# Around a loop phenylalanine: an antibody against a Klebsiella FimD/PapC domain

A phenylalanine sits in a loop of our target, a FimD/PapC C-terminal domain-containing protein from Klebsiella. The starting binder, an antibody Fv, gathers aromatic side chains around that ring and reaches across the neighbouring strands and loops.

Target sequence: MLLSLTRRNGKPVPFGATVSVADAKDTDQSIVGDNGQVYLTGLPEKSKLLVQWSKEASDKCQVNLNIPADNKGVLVLDSLCH

Starting Fv: VH: QVQLVQSGAEVKKPGSSVKVSCKASGGIIRNYIISWVRQAPGQGLEWMGWIFPFYGKTNYAQKFQGRVIITADESSNTAYMELNSLKSEDTAVYYCAKIGLSYDGIRFYAKSFAFDIWGQGTMVTVSS VL: DIVLTQTPLSLPVSLGDQASISCRSSQSLLGFNGNTYLHWYLQKPGQSPKLLIYKVSNRASGVPDRFSGSGSGTDFTLKISRVEAEDLGVYFCSQLFLTPPATFGAGTKLELK

Predicted complex (target, then binder):
């Protein structure tokens, strides 16, 4: 799926931010590209994403997703990262 | 199996510029984040900046902002670091290093943000 | 910038000794996802640095199990259970996130007595 991540201030999540699935077996981290966009694979139907873009404590946010069970293609979503 | 091979040693005068190359083999440089790190004689390691060619992004350490230019040429599978207005304190070994990042055809992902592959280093000597 | 302070700066040993190297960070290296972005490199004489340990305690491919890393937050330790001649060189701790800058400790020279 492709997510476009927007912060509470209306700006996109910065380039180079890391995205991890909370409570996932896999410790690998996805990388946010341009315009807050990140590709994710193998997500549970209910997913919590942990997003961080610097070592500063305030430079993080999270996303709660509910992925439709009957999705039949590349899912494209816009999500608030809070 | 990925290797980074750098250009040879250089001797430069103060005020001149140097451009060091870093050629990748066993992989595609477009998909890598290539950092440049230097080490003055008898000193520690100092990060200079990185390039991510896939996105056309660069970042430079504040100390080198305005003097360093990091580029990549995808057709030659080579990254470059150019340092301008050389001073004697720029005498160092210059390394390129790859961040441990993978591309699976869909996404970039990392187990760590460590430098997993390093070039052999390029000695740059700045002397009158 | 995050400052990494290594101790000792020089560590003389005999072969077969246990060695212990400390790295302290000026701020926590714990990520939001629970990962800690502290790495160790070994630079043998005349060579480039080589990744030894990533994310505190994970050995890089081909690194012998006599090397171990530990720590949390701001305090980290690299241990070598039985020093061999091939282990001699300079050890650096490092922190790196994609956002600049990456920083390194000053290094610890492991050398024969």
């Amino acid at each position: 799926m492709l997510l476009s991540l927007t912060r509470r201030n209306g700006k996109p999540v910065p380039f180079g931010a890391t995205v991890s699935v909370a409570d996932a077996k896999d410790t690998d981290q996805s990388i946010v590209g341009d315009n807050g966009q990140v590709y994710l694979t193998g997500l549970p139907e209910k997913s919590k994403l942990l997003v961080q873009w610097s070592k500063e404590a305030s430079d993080k946010c999270q996303v709660n997703l509910n992925i439709p069970a009957d999705n039949k293609g590349v899912l494209v979503l816009d999500s608030l990262c809070h | 199996q990925v290797q980074l091979v750098q250009s040879g040693a250089e001797v430069k005068k103060p005020g001149s510029s140097v451009k060091v190359s870093c050629k990748a083999s066993g992989g595609i440089i477009r998909n890598y984040i290539i950092s440049w790190v230097r080490q003055a004689p008898g000193q520690g390691l100092e990060w200079m900046g990185w390039i991510f060619p896939f996105y056309g992004k660069t970042n430079y350490a504040q100390k080198f902002q305005g003097r360093v230019i990091i580029t990549a040429d995808e057709s030659s599978n080579t990254a470059y670091m150019e340092l301008n207005s050389l001073k004697s304190e720029d005498t160092a070994v210059y390394y390129c290093a790859k961040i441990g990042l993978s591309y699976d055809g869909i996404r970039f992902y990392a187990k760590s943000f460590a430098f997993d592959i390093w070039g052999q280093g390029t000695m740059v000597t700045v002397s009158s | 910038d995050i400052v990494l302070t290594q101790t000792p700066l020089s560590l003389p040993v005999s072969l077969g000794d246990q060695a212990s190297i400390s790295c302290r960070s000026s701020q926590s290296l714990l990520g939001f996802n629970g990962n800690t972005y502290l790495h160790w490199y070994l630079q043998k004489p005349g060579q480039s640095p080589k990744l030894l340990i990533y994310k505190v305690s994970n050995r890089a491919s081909g690194v012998p199990d006599r090397f171990s890393g530990s720590g949390s937050g701001t305090d980290f330790t690299l241990k070598i259970s039985r020093v061999e001649a091939e282990d001699l060189g300079v050890y650096f701790c490092s922190q790196l996130f994609l956002t600049p800058p990456a920083t390194f400790g000053a290094g610890t020279k492991l050398e024969l007595k």

All structures and binding effects here come from computation, and none has been measured. Residues are numbered sequentially along each chain, without an antibody numbering scheme. Each mutant is compared with the baseline, the best design so far.

## CDR-L3 and the heavy-chain polar contacts

Light-chain F97, in CDR-L3, rests against target T18 and the stretch from Q52 to K55. Does F97R damage the interface?

Prediction: Yes, binding likely suffers badly. The mutant has no reliable placement on the target. A flexible, charged arginine may be a poor replacement for a flat ring, particularly beside target K55.

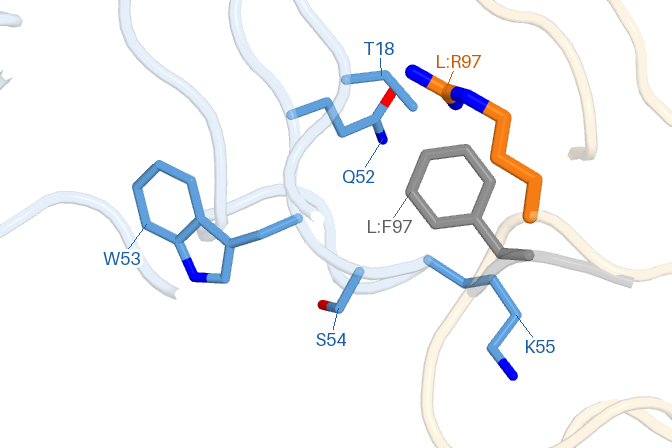
Light-chain F97R overlaid on the baseline pose, with the old side chain gray, the new one orange, and target T18 and Q52 to K55 blue. Dashes in these pictures mark polar contacts in a single prediction; the discussion ignores those that don't recur across predictions.

Heavy-chain K57, in CDR-H2, lies against target F15 and forms a salt bridge with target D34. Which way does K57S shift affinity?

Prediction: Downward; affinity likely drops sharply. The bound arrangement is uncertain, but serine is short and neutral, so it presumably gives up both the charge pairing and the packing.

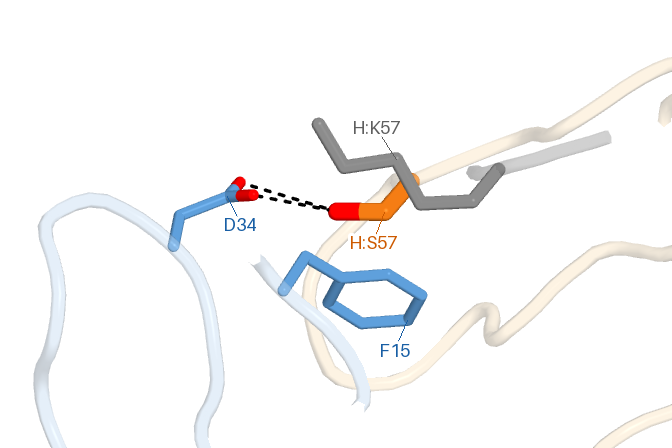
Heavy-chain K57S beside target F15 and D34.

Heavy-chain R107, in CDR-H3, hydrogen-bonds to target S30 and leans on target Y39. What is the effect of R107I on binding?

Prediction: Negative, and strongly so. No dependable complex emerges. Isoleucine's side chain cannot hydrogen-bond and lacks arginine's reach, and either could matter.

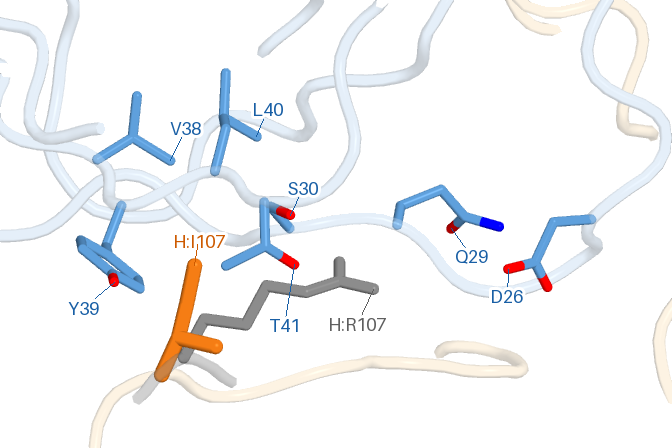
Heavy-chain R107I with target residues including S30, Y39 and T41.

Light-chain P101, in CDR-L3, only grazes target K55. Would P101Y harm the interface?

Prediction: Yes, binding likely suffers greatly. The mutant's position is unresolved, and so slight a contact does not explain the loss. Proline may shape the loop, or tyrosine may be too bulky here.

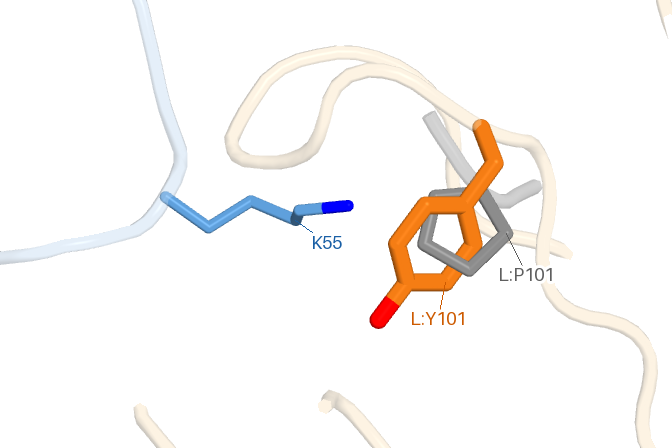
Light-chain P101Y overlaid on the baseline pose near target K55.

## The aromatic contacts of both chains

Light-chain F32, in CDR-L1, nestles among target L50, Q52, K60, C61 and Q62, and its backbone hydrogen-bonds to Q52. Light-chain F97 covers the adjoining patch around target W53. In which direction does F32H+F97D move affinity?

Prediction: Downward; affinity likely drops. There is no trustworthy structure to inspect. Making both hydrophobic rings into polar groups probably weakens packing, though neither substitution can be singled out.

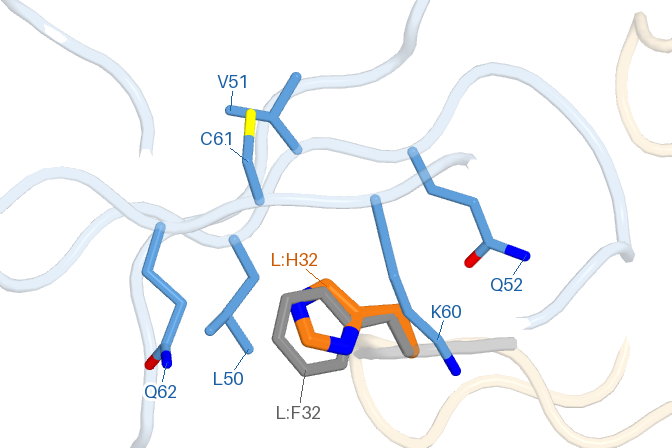
Light-chain F32H, from the double mutant, with target L50 to Q52 and K60 to Q62.

Light-chain F32A trims that same CDR-L1 ring, by target L50 and Q52, to a methyl group. What is its effect on binding?

Prediction: Negative, by a wide margin. The antibody finds no convincing placement. Alanine can still offer a backbone hydrogen bond, so the missing ring is the likely cause.

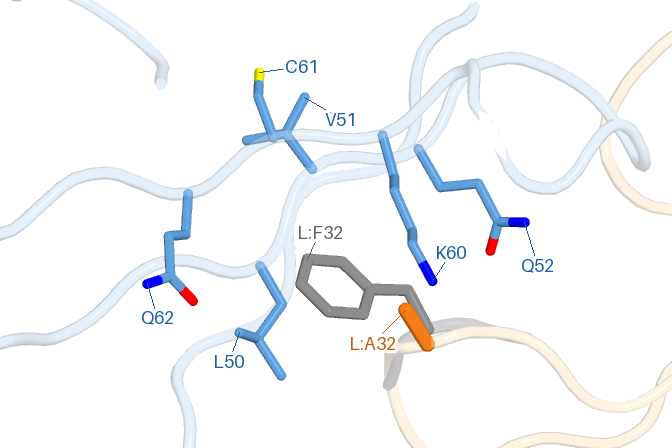
Light-chain F32A overlaid on the baseline pose, with target L50 to Q52 and K60 to Q62.

Heavy-chain Y55, in CDR-H2, presses against target F15 and G33. Does Y55P damage the interface?

Prediction: Yes, binding likely suffers severely. How this mutant would sit is unclear. Proline removes the aromatic ring and restricts the backbone, and either change could disturb the pocket around target F15.

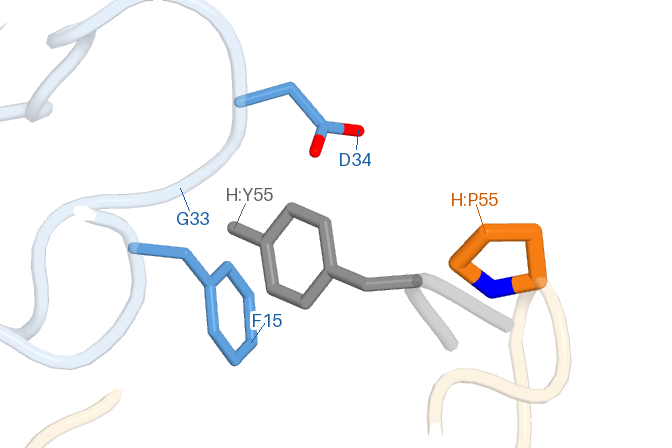
Heavy-chain Y55P overlaid on the baseline pose, with target F15, G33 and D34.

## CDR-H3 along target D28 and Q29

The baseline is still the starting design, where heavy-chain Y109 lies against target D28. Which way does Y109R shift affinity?

Prediction: Upward; affinity likely rises. Arginine also lies against D28, and its positive charge plausibly suits that acidic residue, although no salt bridge appears. The gain comes even as heavy-chain F108 loses its packing and backbone hydrogen bond with target I31, and light-chain F97 loses contact with target T18. Y109R joins the baseline.

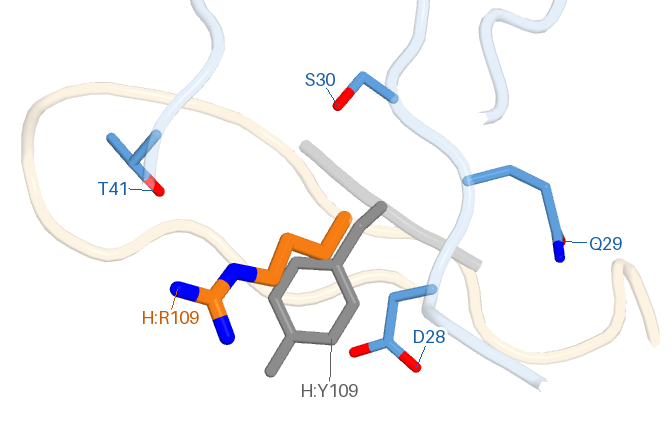
Heavy-chain Y109R with target D28, Q29, S30 and T41.

Next door, heavy-chain A110 makes a backbone-to-backbone hydrogen bond with target Q29. How does A110Q affect binding?

Prediction: Negative, and heavily so. Glutamine keeps the bond and adds packing against Q29, so the contacts do not explain the result. Perhaps a larger side chain strains the loop where the backbones meet.

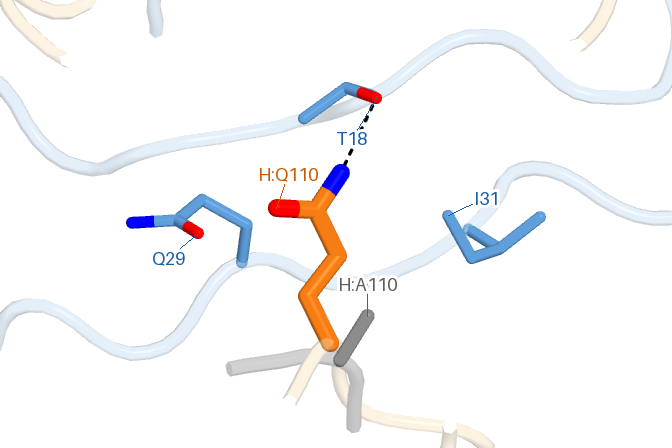
Heavy-chain A110Q with target T18, Q29 and I31.

## The patches around target Q52 and Y39

In this baseline, light-chain F32 touches target L50, Q52 and K60, with its backbone still bonded to Q52. Would F32P hurt the interface?

Prediction: Yes, binding likely suffers greatly. Proline still meets Q52 and K60 but loses L50 and the hydrogen bond, which probably accounts for the drop. Renewed contacts of heavy-chain F108 with target I31 and light-chain F97 with target T18 do not compensate.

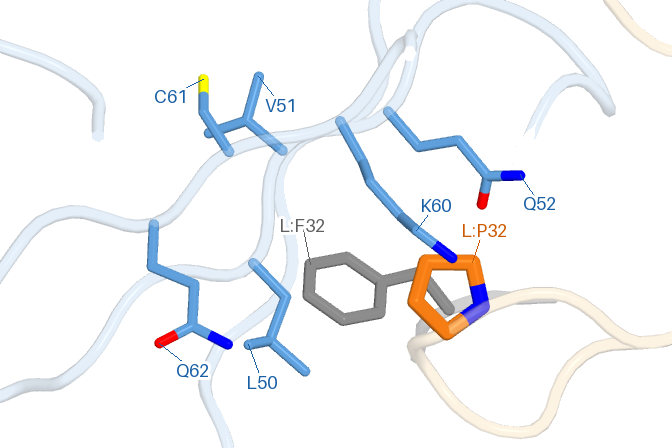
Light-chain F32P with target L50 to Q52 and K60 to Q62.

Heavy-chain R107 now hydrogen-bonds to target S30 and T41 while leaning on Y39, and light-chain F32 sits on its patch by target L50. Where does heavy-chain R107N + light-chain F32A send affinity?

Prediction: Downward; affinity likely falls steeply. Asparagine touches Y39 and bonds to its backbone but gives up S30 and T41. Alanine retains only target Q52, including the backbone bond. Elsewhere, heavy-chain F108 and R109 gain hydrogen bonds to target I31 and S30 respectively, and light-chain F97 gains packing on target W53. These apparently cannot offset the shortened side chains, whose separate shares in this loss are unknown.

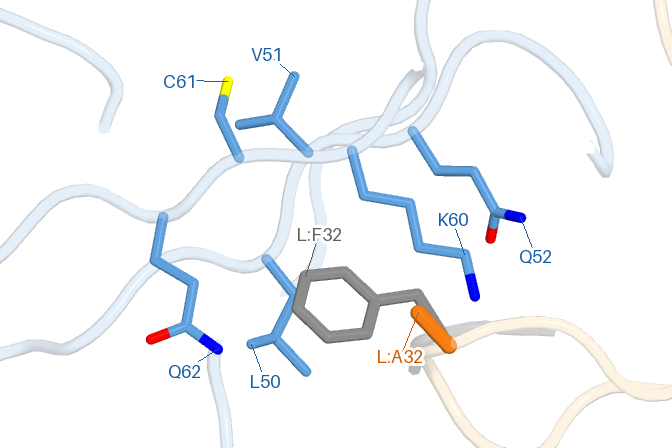
Light-chain F32A, from the double mutant, with target L50 to Q52 and K60 to Q62.

## Both chains around target Q29 and S54

Heavy-chain K111, in CDR-H3, just brushes target D28 and Q29, while light-chain P100, in CDR-L3, has no consistent target contact. What is the effect of K111R+P100T on binding?

Prediction: Positive. Arginine settles against target D28, threonine meets target S54, and light-chain T99 gains contact with target G16. Arginine's broad charged tip may suit the acidic loop, and threonine may let CDR-L3 fit more closely. Neither is tested alone, so the credit belongs to the pair, and both enter the baseline.

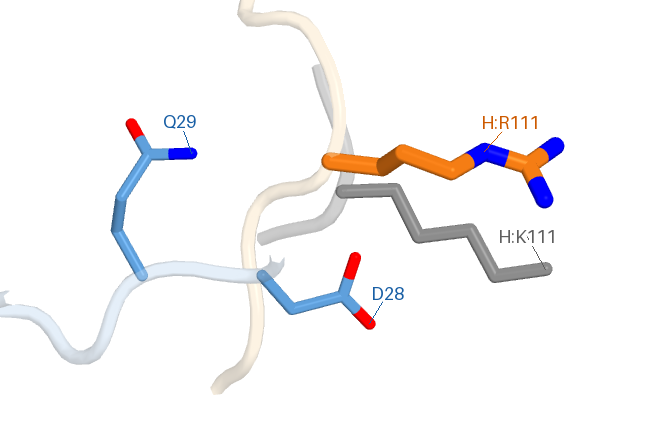
Heavy-chain K111R, from the double mutant, beside target D28 and Q29.

Light-chain Y37, in CDR-L1, both touches and hydrogen-bonds to target Q29. Does Y37P damage the interface?

Prediction: Yes, binding likely suffers. Proline makes no lasting target contact, and other light-chain contacts shift. Its Q27 gains target K55, and its L30 backbone bonds to target Q52 and K60, but light-chain F32, N33 and L98 lose packing on target Q62, S20 and I31 respectively. The tyrosine probably both holds Q29 and helps position its own loop.

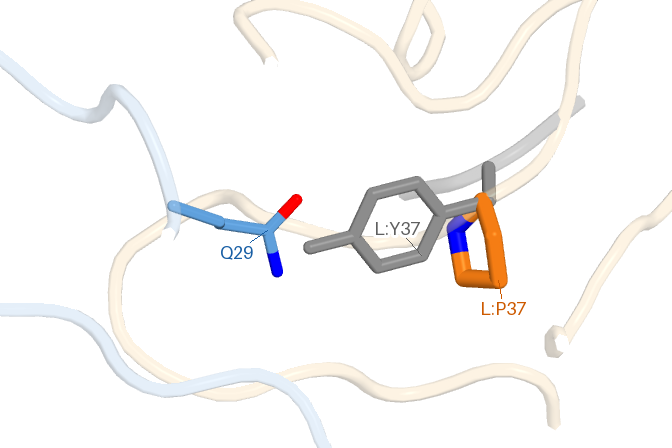
Light-chain Y37P beside target Q29.

## Heavy-chain rings at target F15 and T18

Heavy-chain F52, in CDR-H2, sits against target F15, and heavy-chain F113, in CDR-H3, covers target T18. Which way does F52V+F113N shift affinity?

Prediction: Downward; affinity likely drops a long way. Valine still touches F15, but asparagine leaves T18 and only skims target Q29. Heavy-chain F108 regains target I31, while heavy-chain R111 loses target D28 and light-chain F32 loses target Q62. Reduced aromatic bulk may loosen the interface, though either substitution could be responsible.

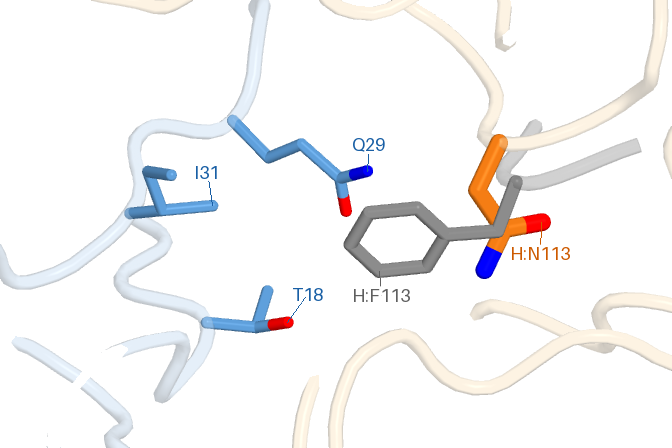
Heavy-chain F113N, from the double mutant, with target T18, Q29 and I31.

Heavy-chain Y55F removes the hydroxyl from the ring that meets target F15 and G33. What does it do to binding?

Prediction: Neutral. Phenylalanine keeps both contacts, and heavy-chain I106 picks up target Y39. Together with Y55P, this suggests that the hydroxyl is dispensable while the ring or the loop's shape matters. The baseline keeps its tyrosine.

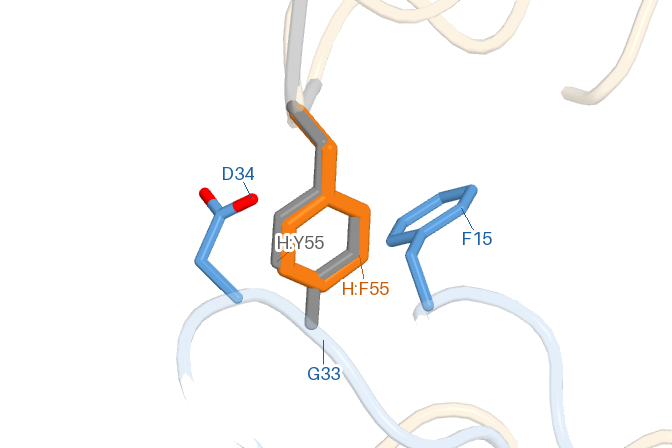
Heavy-chain Y55F with target F15, G33 and D34.

## The whole interface

The best design carries heavy-chain Y109R+K111R and light-chain P100T. It is predicted to bind far better than the starting Fv, with moderate confidence in the modelled interface.

Final Fv: VH: QVQLVQSGAEVKKPGSSVKVSCKASGGIIRNYIISWVRQAPGQGLEWMGWIFPFYGKTNYAQKFQGRVIITADESSNTAYMELNSLKSEDTAVYYCAKIGLSYDGIRFRARSFAFDIWGQGTMVTVSS VL: DIVLTQTPLSLPVSLGDQASISCRSSQSLLGFNGNTYLHWYLQKPGQSPKLLIYKVSNRASGVPDRFSGSGSGTDFTLKISRVEAEDLGVYFCSQLFLTTPATFGAGTKLELK

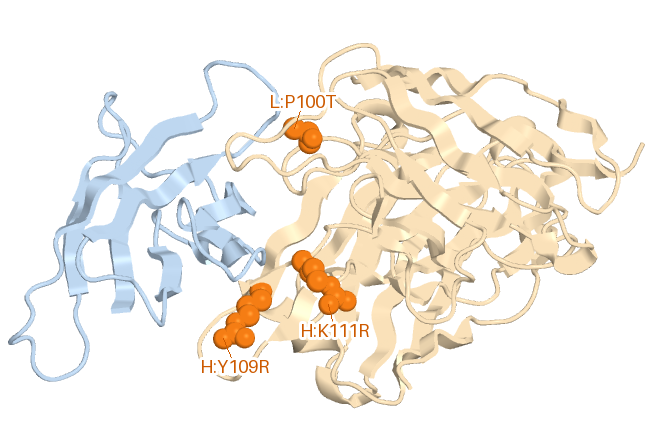
The final complex, with the target pale blue, the binder pale orange, and side chains that differ from the start as orange spheres.

On the heavy chain, the predictions favor an aromatic pocket of W50, F52 and Y55 around target F15, with phenylalanine about as suitable at 55, and a long, positive K57 facing target D34. In CDR-H3 they favor arginine at 107 for hydrogen bonding, arginines at 109 and 111 near target D28, and a small alanine at 110 where the backbones pair.

On the light chain, they favor phenylalanines at 32 and 97 around target Q52, tyrosine at 37 for target Q29, and proline at 101. Threonine at 100 is supported only together with heavy-chain R111.

The predictions argue against replacing contact rings with small, charged or proline residues, removing heavy-chain F52 and F113 together, or trading heavy-chain K57 or R107 for shorter, neutral side chains. They favor keeping the aromatic contacts and presenting arginine to the target's D28 loop.